# Binder design review: an antibody Fv against a DUF1491 domain-containing protein from Rhodobacterales

Target sequence: MSEIGMTLSRLSSDSWISSYRQHLQLEGIPFYILKKGNSVAGSILIKVSMSGDLAKVYHNVLDAKGDSNWDVLIEGNHEEIDKSLERQISFDSDLWLLEVEEKEGKCLLDKPFLKRG

Starting antibody, each chain numbered sequentially as shown: VH: DVQLQESGPSLVKPSQTLSLTCSVTGDSIRFIPWSWIRKFPGNRLEYMGYVLPSGNAIYNPSLKSRISITRDTSKNQYYLDLNSVTTEDTATYYCANYNLKYWGQGTLVTVSA VL: DIVLTQSPATLSVTPGNSVSLSCRASQSVSANLHWYQQKSHESPRLLIKYASQLVSGIPSRFRGRGRGTRFRLSINSVETEDFGMYFCQQGLSSIKTFGGGTKLEIK

In silico complex, binder last:
Amino acid sequence: MSEIGMTLSRLSSDSWISSYRQHLQLEGIPFYILKKGNSVAGSILIKVSMSGDLAKVYHNVLDAKGDSNWDVLIEGNHEEIDKSLERQISFDSDLWLLEVEEKEGKCLLDKPFLKRG
Amino acid sequence: DVQLQESGPSLVKPSQTLSLTCSVTGDSIRFIPWSWIRKFPGNRLEYMGYVLPSGNAIYNPSLKSRISITRDTSKNQYYLDLNSVTTEDTATYYCANYNLKYWGQGTLVTVSA
Amino acid sequence: DIVLTQSPATLSVTPGNSVSLSCRASQSVSANLHWYQQKSHESPRLLIKYASQLVSGIPSRFRGRGRGTRFRLSINSVETEDFGMYFCQQGLSSIKTFGGGTKLEIK
Repeated sequence: MSEIGMTLSRLSSDSWISSYRQHLQLEGIPFYILKKGNSVAGSILIKVSMSGDLAKVYHNVLDAKGDSNWDVLIEGNHEEIDKSLERQISFDSDLWLLEVEEKEGKCLLDKPFLKRG
Repeated sequence: DVQLQESGPSLVKPSQTLSLTCSVTGDSIRFIPWSWIRKFPGNRLEYMGYVLPSGNAIYNPSLKSRISITRDTSKNQYYLDLNSVTTEDTATYYCANYNLKYWGQGTLVTVSA
Repeated sequence: DIVLTQSPATLSVTPGNSVSLSCRASQSVSANLHWYQQKSHESPRLLIKYASQLVSGIPSRFRGRGRGTRFRLSINSVETEDFGMYFCQQGLSSIKTFGGGTKLEIK
């Protein structure tokens, strides 16, 4: 049945990122690749830069039902966030780092078609 | 050079709390996620959970009601507390970074009356 | 839960011969599958990341392949230092899971 195929189908990292960029572009939300990672399966971190020197970093989490979700890894000011990202790259050079700029934190990661399996 | 070292008791009585410390040298623990893993007699490995840079932790659902992972960034240490242990919690406990590239040496904890 | 099933549980081999170990995932993990070696009284050592990428410092006789749900680790011309436990590990979910292991032992 479709459950296995739907919940576990997954684009390569670079294909998912390309799709995400296109969705953000349609909403007029600025998007940047701060660091390229492993194109096939590199983990993706998304920094969402908001107004007031605030940022959140999302990472992909497989929840208890086996569904993929984007959860907050760290939040704070830009200085703290950028130090964390530098350290995370030093521990995993295959990571992708993306940045999204939206003053209220709108980043489309709650949309079903952008969830990852 | 990043190094991790587990410390704590080697023997814990049933129903007590198992408490372990991971001391990290060579880098700050503040900025990346850090994890605990255990290996049972018979070679089964279990990822127990990890603590985030935010200080929040995510736990293996099989352990959720019994496990706590915390940290003290001023000491560059993070901790495992496992409540209400039984003999089935006898294992070698490892600390490691989130993506499991750097591991401690492991410490055997026996749960016995 | 993503369950990883390794086979065989034990593999006996004469040094110089080649072996292949299997890991099957209960659901697709894409290429987010990694292989570890653990010798007695040591911590696990990463051999292969992302299914097929050899880690720096690991001998080229180790080779990984696979994608989705089926993965293999091959060791060409097994050497005496290769005996021990081998684990696959998926990194797709936040809570990682490991296969049950394959013990590689001398025949």

Every structure and every binding outcome below is computed by a prediction model; none has been measured in an assay.

## 1. Heavy F31→W

F31 sits in CDR-H1, against a helix of the target. Its ring packs against target K83, S84 and R87, and its backbone hydrogen-bonds to S84.

Engineered into the parent sequence, the F31→W mutation is predicted to tighten binding to the target by a wide margin. It is carried forward.

W31 keeps all of those contacts and also reaches E80, one turn back along the helix. The likely reason is size: the larger aromatic side chain covers more of the helix surface.

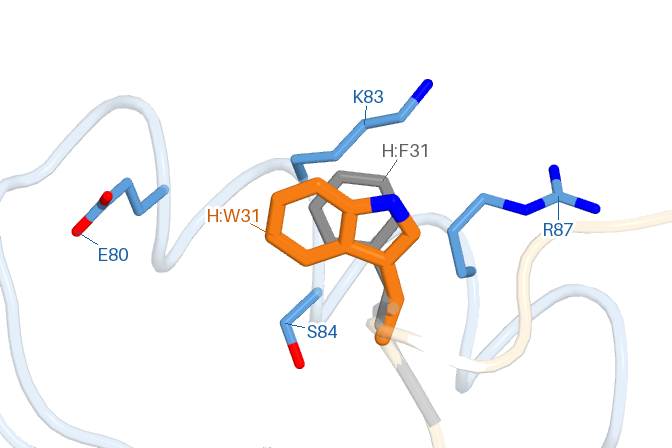
Heavy F31→W, with the old side chain in gray, the new one in orange and target residues E80, K83, S84 and R87 in blue. Here and below, any dashes link polar atoms that lie close in one sampled model; the discussion ignores those that don't recur across predictions.

## 2. Heavy Y102→I

Y102 lies in CDR-H3, where its ring rests on F91, near the end of the same target helix.

Mutant: heavy Y102→I; predicted classification: affinity-neutral. The parent sequence is unchanged and keeps Y102.

I102 still packs against F91. An aromatic ring is probably not essential here, since another bulky nonpolar side chain can meet F91 about as well. The model also shows small shifts elsewhere, including a new hydrogen bond from the light S94 side chain to the backbone of L62.

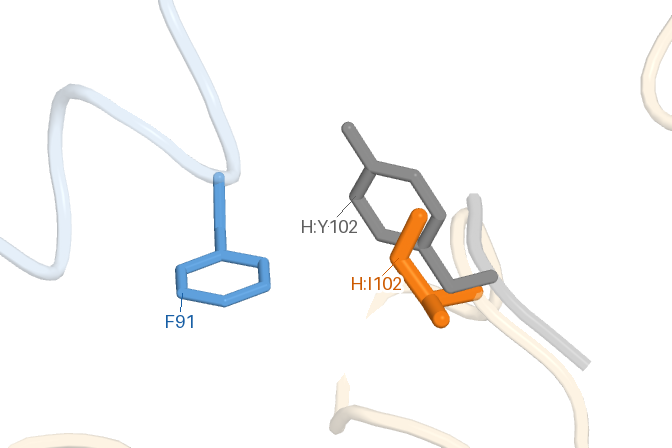
Heavy Y102→I beside target residue F91.

## 3. Light N32→H + light L92→A

This variant changes two light-chain loops. N32, in CDR-L1, packs against A41 in a target loop. L92, in CDR-L3, makes only light contact with R10 and L62.

Introduce N32→H + L92→A and what you get is a large predicted decline in binding. Neither mutation is kept.

H32 now only grazes A41, S43 and R116. A92 packs on L62 and pairs with it backbone to backbone, while heavy Y50 loses its packing on H59. Alanine offers less nonpolar surface than leucine, which may contribute, but the contacts don't fully explain so large a drop, and the variant can't say which mutation matters more.

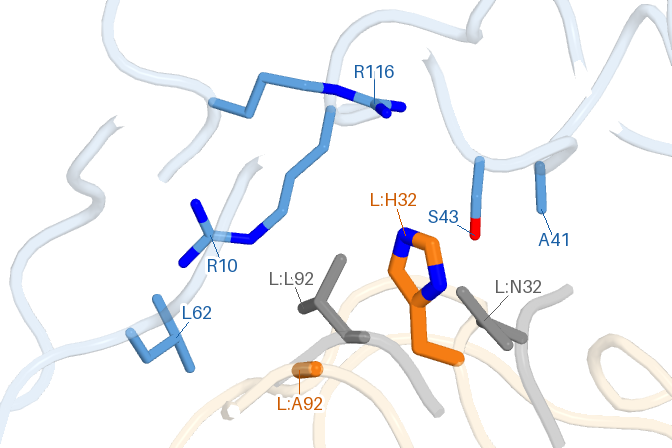
Light N32→H and L92→A, with target residues R10, A41, S43, L62 and R116.

## 4. Heavy L52→V

L52, in CDR-H2, packs against L73 on a target strand. The mutation trims the side chain but keeps it nonpolar.

Engineered into the parent sequence, the L52→V mutation is predicted to tighten binding to the target, a clear gain though not a dramatic one. V52 joins the parent sequence.

V52 still packs on L73. Around it, W31 now also touches I74, heavy Y50 exchanges its packing on H59 for a hydrogen bond, and light S94 hydrogen-bonds through its side chain to the backbone of N60. The smaller side chain may simply fit better here, letting its neighbors settle.

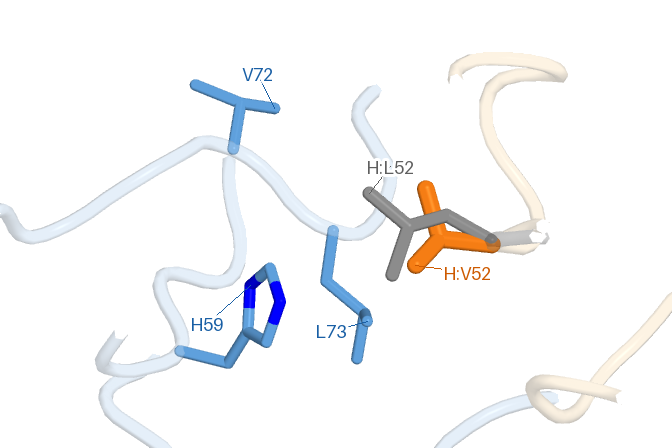
Heavy L52→V, with target residues H59, V72 and L73.

## 5. Heavy N56→S

N56 is also in CDR-H2, but its side chain makes no lasting contact with the target. The mutation replaces one small polar residue with another.

Mutant: heavy N56→S; predicted classification: affinity-neutral. The parent sequence keeps N56.

S56 doesn't settle against the target either. With no contact lost or gained at this position, the flat result is unsurprising.

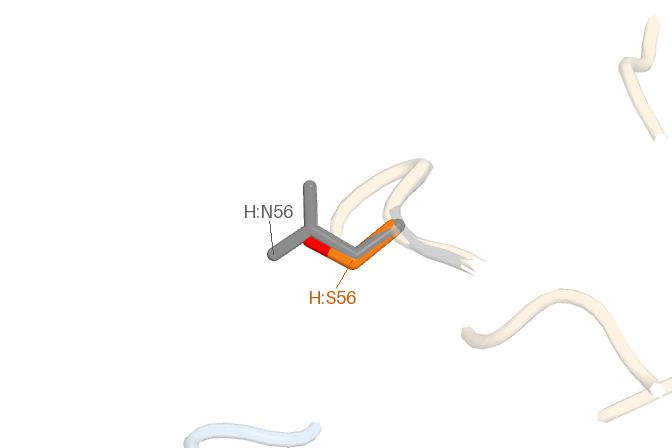
Heavy N56→S, with no target residue close enough to be drawn.

## 6. Heavy Y50→H + light A31→Y

Heavy Y50, in CDR-H2, hydrogen-bonds to H59 on a target strand. Light A31, in CDR-L1, packs against V40 in a loop. One mutation shrinks an aromatic residue; the other introduces one.

Introduce Y50→H + A31→Y and what you get is a large predicted decline in binding. The parent sequence stands.

H50 has no stable contact with the target, while Y31 still packs on V40. Nearby light-chain contacts thin out: N32 leaves A41, light Y50 leaves G42 and L92 leaves R10. Losing the heavy Y50 contact with H59 is a plausible contributor, but the bulk of Y31 could also be at fault.

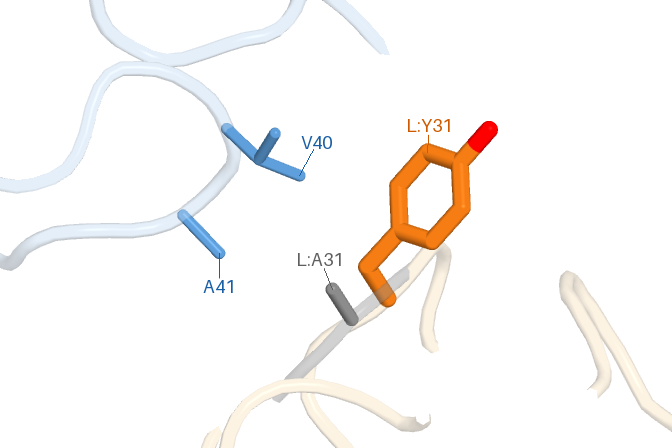
Light A31→Y, with target residues V40 and A41.

## 7. Light N32→G

N32 returns, this time changed alone. It packs on A41, and glycine removes its side chain entirely.

Engineered into the parent sequence, the N32→G mutation is predicted to preserve binding to the target. N32 stays in the parent sequence.

G32 makes only slight contact with A41. Some contacts elsewhere appear and others vanish, among them the S94 side-chain hydrogen bond to N60. The asparagine side chain probably contributes little, as its removal costs almost nothing.

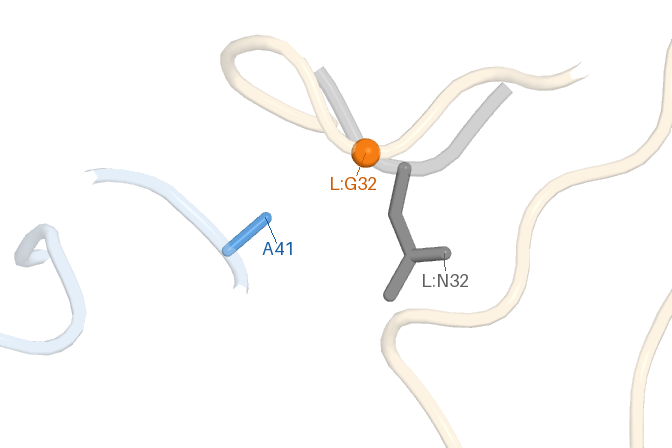
Light N32→G beside target residue A41.

## 8. Heavy D27→F + heavy R30→H

Both residues are charged and sit in CDR-H1, facing the target helix. D27 forms a salt bridge with R87 and packs on F91; R30 forms a salt bridge with E80.

Mutant: heavy D27→F + R30→H; predicted classification: strongly affinity-reducing. Both original residues remain.

F27 packs on R87 and F91, but H30 finds no stable partner. The probable reason is the loss of both salt bridges, which the extra aromatic surface of F27 doesn't make up for. How the loss divides between the two positions is unknown.

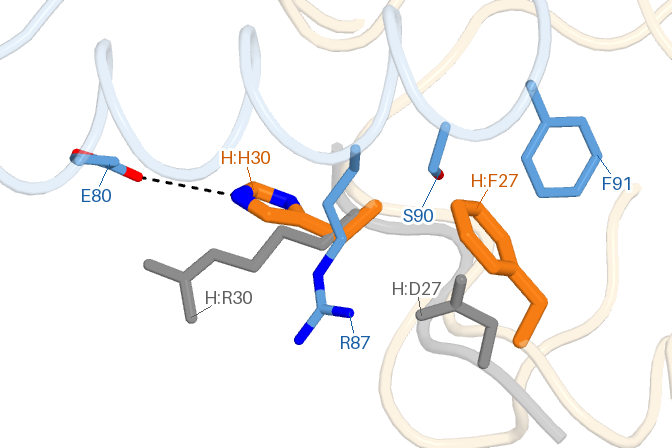
Heavy D27→F and R30→H, with target residues E80, R87, S90 and F91.

## 9. Light Y50→D

Light Y50, in CDR-L2, packs against N38, A41, G42 and D94, all in target loops. The mutation swaps a broad aromatic side chain for a small, negatively charged one.

Introduce Y50→D and what you get is a predicted decline in binding, plain but not extreme. Y50 is retained.

D50 lies close to D94, which carries the same charge. Repulsion between the two, along with the lost tyrosine packing, likely accounts for the result.

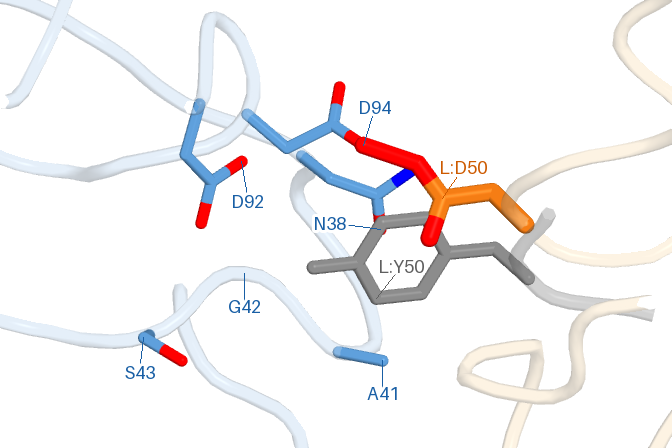
Light Y50→D, with target residues N38, A41, G42, S43, D92 and D94.

## 10. Heavy S54→D

S54, in CDR-H2, pairs backbone to backbone with L73 on a target strand.

Engineered into the parent sequence, the S54→D mutation is predicted to loosen binding to the target severely. S54 remains.

The backbone pairing survives, and the new side chain packs on L73 and I74. That is the likely problem: a negative charge is pressed against nonpolar residues that offer it no compensating partner.

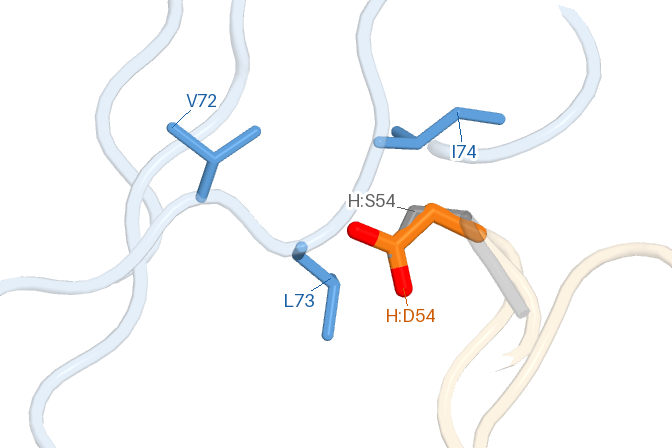
Heavy S54→D, with target residues V72, L73 and I74.

## 11. Light S94→L

S94, in CDR-L3, is well connected. Its side chain hydrogen-bonds to the backbone of N60 and L62 and packs on V61, and its own backbone pairs with L62.

Mutant: light S94→L; predicted classification: strongly affinity-reducing. The parent sequence keeps S94.

L94 packs on N60 and V61, but the side-chain hydrogen bonds and the backbone pairing are gone. Leucine can't replace serine's polar contacts, and its added nonpolar surface evidently doesn't compensate.

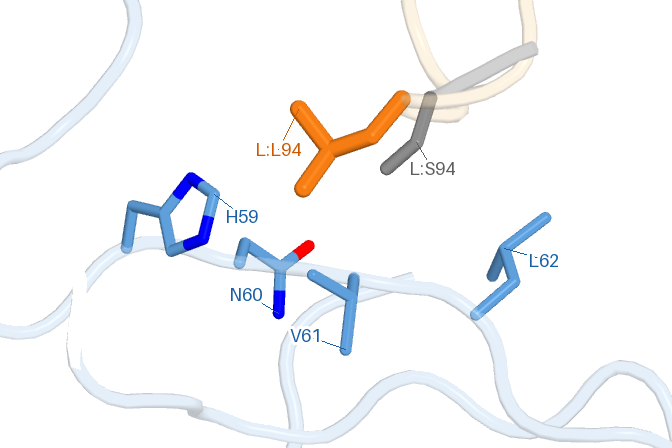
Light S94→L, with target residues H59, N60, V61 and L62.

## 12. Heavy W31→F + heavy V52→I

This variant revisits two positions. W31 packs on I74, E80, K83, S84 and R87, with a backbone hydrogen bond to S84. V52 packs on L73.

Introduce W31→F + V52→I and what you get is a large predicted decline in binding. W31 and V52 stay.

F31 keeps K83, S84 and R87 but loses E80 and I74, even though its backbone now hydrogen-bonds to Q88 as well as S84. I52 packs on H59 and L73. The smaller ring at position 31 probably hurts, in keeping with the first variant, but the share due to I52 is unresolved.

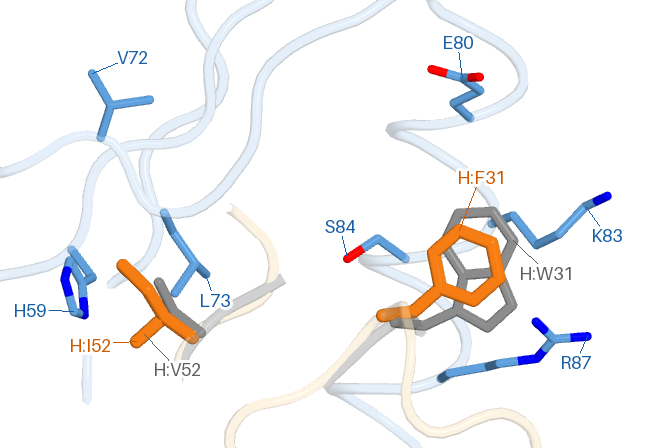
Heavy W31→F and V52→I, with target residues H59, V72, L73, E80, K83, S84 and R87.

## 13. Heavy S54→V + light S93→L

Two serines become nonpolar. Heavy S54 pairs through its backbone with L73; light S93, in CDR-L3, only brushes L62, D63 and A64.

Engineered into the parent sequence, the S54→V + S93→L pair is predicted to tighten binding to the target, a clear gain. Both mutations are carried forward.

V54 keeps the backbone pairing and adds side-chain packing on L73. L93 now packs firmly on L62, D63 and A64. Added nonpolar contact at both sites is the likely reason, though the two contributions can't be separated.

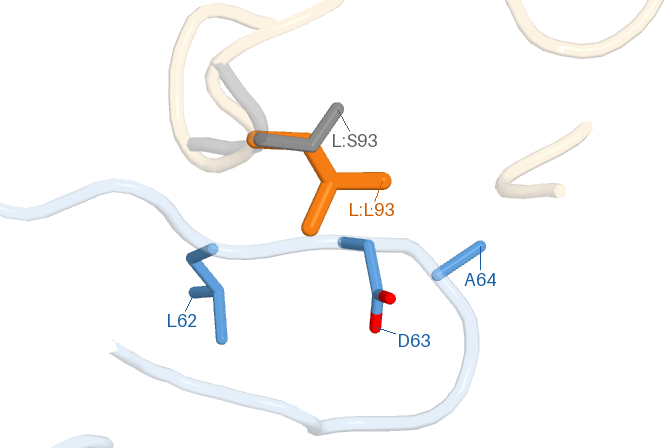
Light S93→L, with target residues L62, D63 and A64.

## 14. Heavy P53→D + heavy N97→Q

P53, in CDR-H2, packs on L73 and I74. N97, in CDR-H3, packs on F91.

Mutant: heavy P53→D + N97→Q; predicted classification: affinity-reducing, by a plain margin. Neither mutation is adopted.

D53 pairs backbone to backbone with L73 and packs on I74, but no longer packs its side chain on L73. Q97 still meets F91, while W34 loses its contact there. A charge beside nonpolar I74 is a likely cost, though Q97 may share the blame.

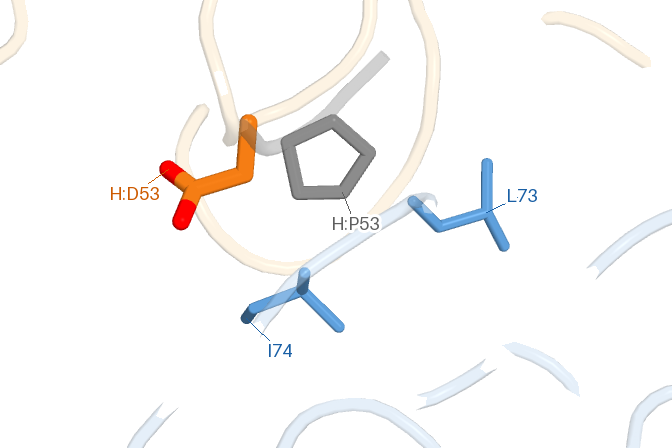
Heavy P53→D, with target residues L73 and I74.

## 15. Heavy Y98→K + light A31→I

Heavy Y98, in CDR-H3, has no stable target contact. Light A31 packs on V40.

Introduce Y98→K + A31→I and what you get is a predicted improvement in binding, of plain size. Both mutations enter the parent sequence.

K98 only skims H59, whereas I31 packs on both V40 and A41. The extra nonpolar surface of I31 is the more visible explanation, but K98 can't be ruled out as a contributor.

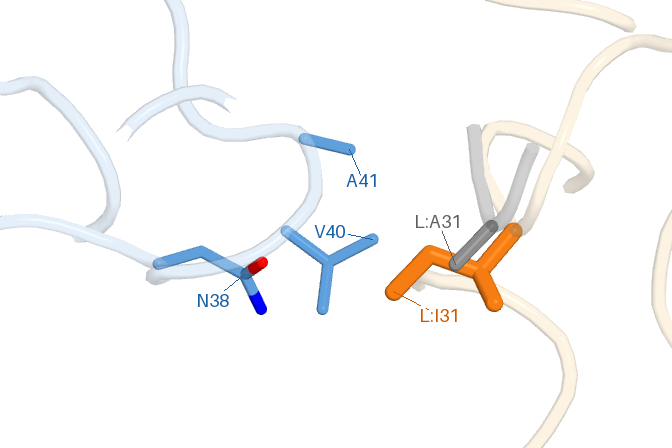
Light A31→I, with target residues N38, V40 and A41.

## The final design

The best design carries heavy F31→W, L52→V, S54→V and Y98→K, plus light A31→I and S93→L. It is predicted to bind far better than the starting antibody.

Final sequence: VH: DVQLQESGPSLVKPSQTLSLTCSVTGDSIRWIPWSWIRKFPGNRLEYMGYVVPVGNAIYNPSLKSRISITRDTSKNQYYLDLNSVTTEDTATYYCANKNLKYWGQGTLVTVSA VL: DIVLTQSPATLSVTPGNSVSLSCRASQSVSINLHWYQQKSHESPRLLIKYASQLVSGIPSRFRGRGRGTRFRLSINSVETEDFGMYFCQQGLLSIKTFGGGTKLEIK

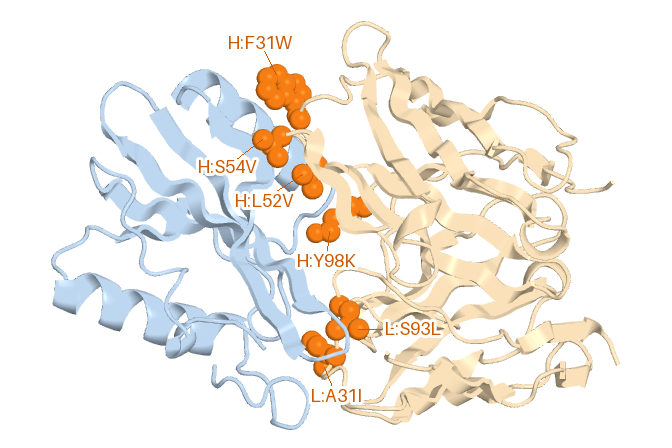
The whole final complex, with the target in pale blue, the binder in pale orange and the side chains that differ from the start as orange spheres.

## What this target wants from a binder

The predictions favor a binder that treats the target's surface as three areas.

The helix from E80 to F91 wants a large aromatic residue and matched charges. Heavy W31 covers E80, K83, S84 and R87, and phenylalanine there looks weaker. Heavy D27 and R30 answer R87 and E80; replacing both together is costly. F91 accepts nonpolar contact, and at heavy 102 either tyrosine or isoleucine serves.

The strands want compact nonpolar side chains from CDR-H2. Valine at heavy 52 is favored over leucine against L73, and valine at 54 appears in a favorable pair. Aspartate at 54 is strongly disfavored, and at 53 it appears in a weaker pair, so negative charge near L73 and I74 is best avoided. Light S94 should stay small and polar to hydrogen-bond with the strand backbone, while its neighbor at 93 seems to welcome leucine against L62.

The loops around V40, A41 and D94 want nonpolar or aromatic cover without negative charge. Light Y50 suits this place and aspartate doesn't. Isoleucine at light 31 looks promising, though it was tested only alongside heavy K98. Light N32 tolerates glycine, and heavy N56 tolerates serine, so neither position seems to carry much of the interface.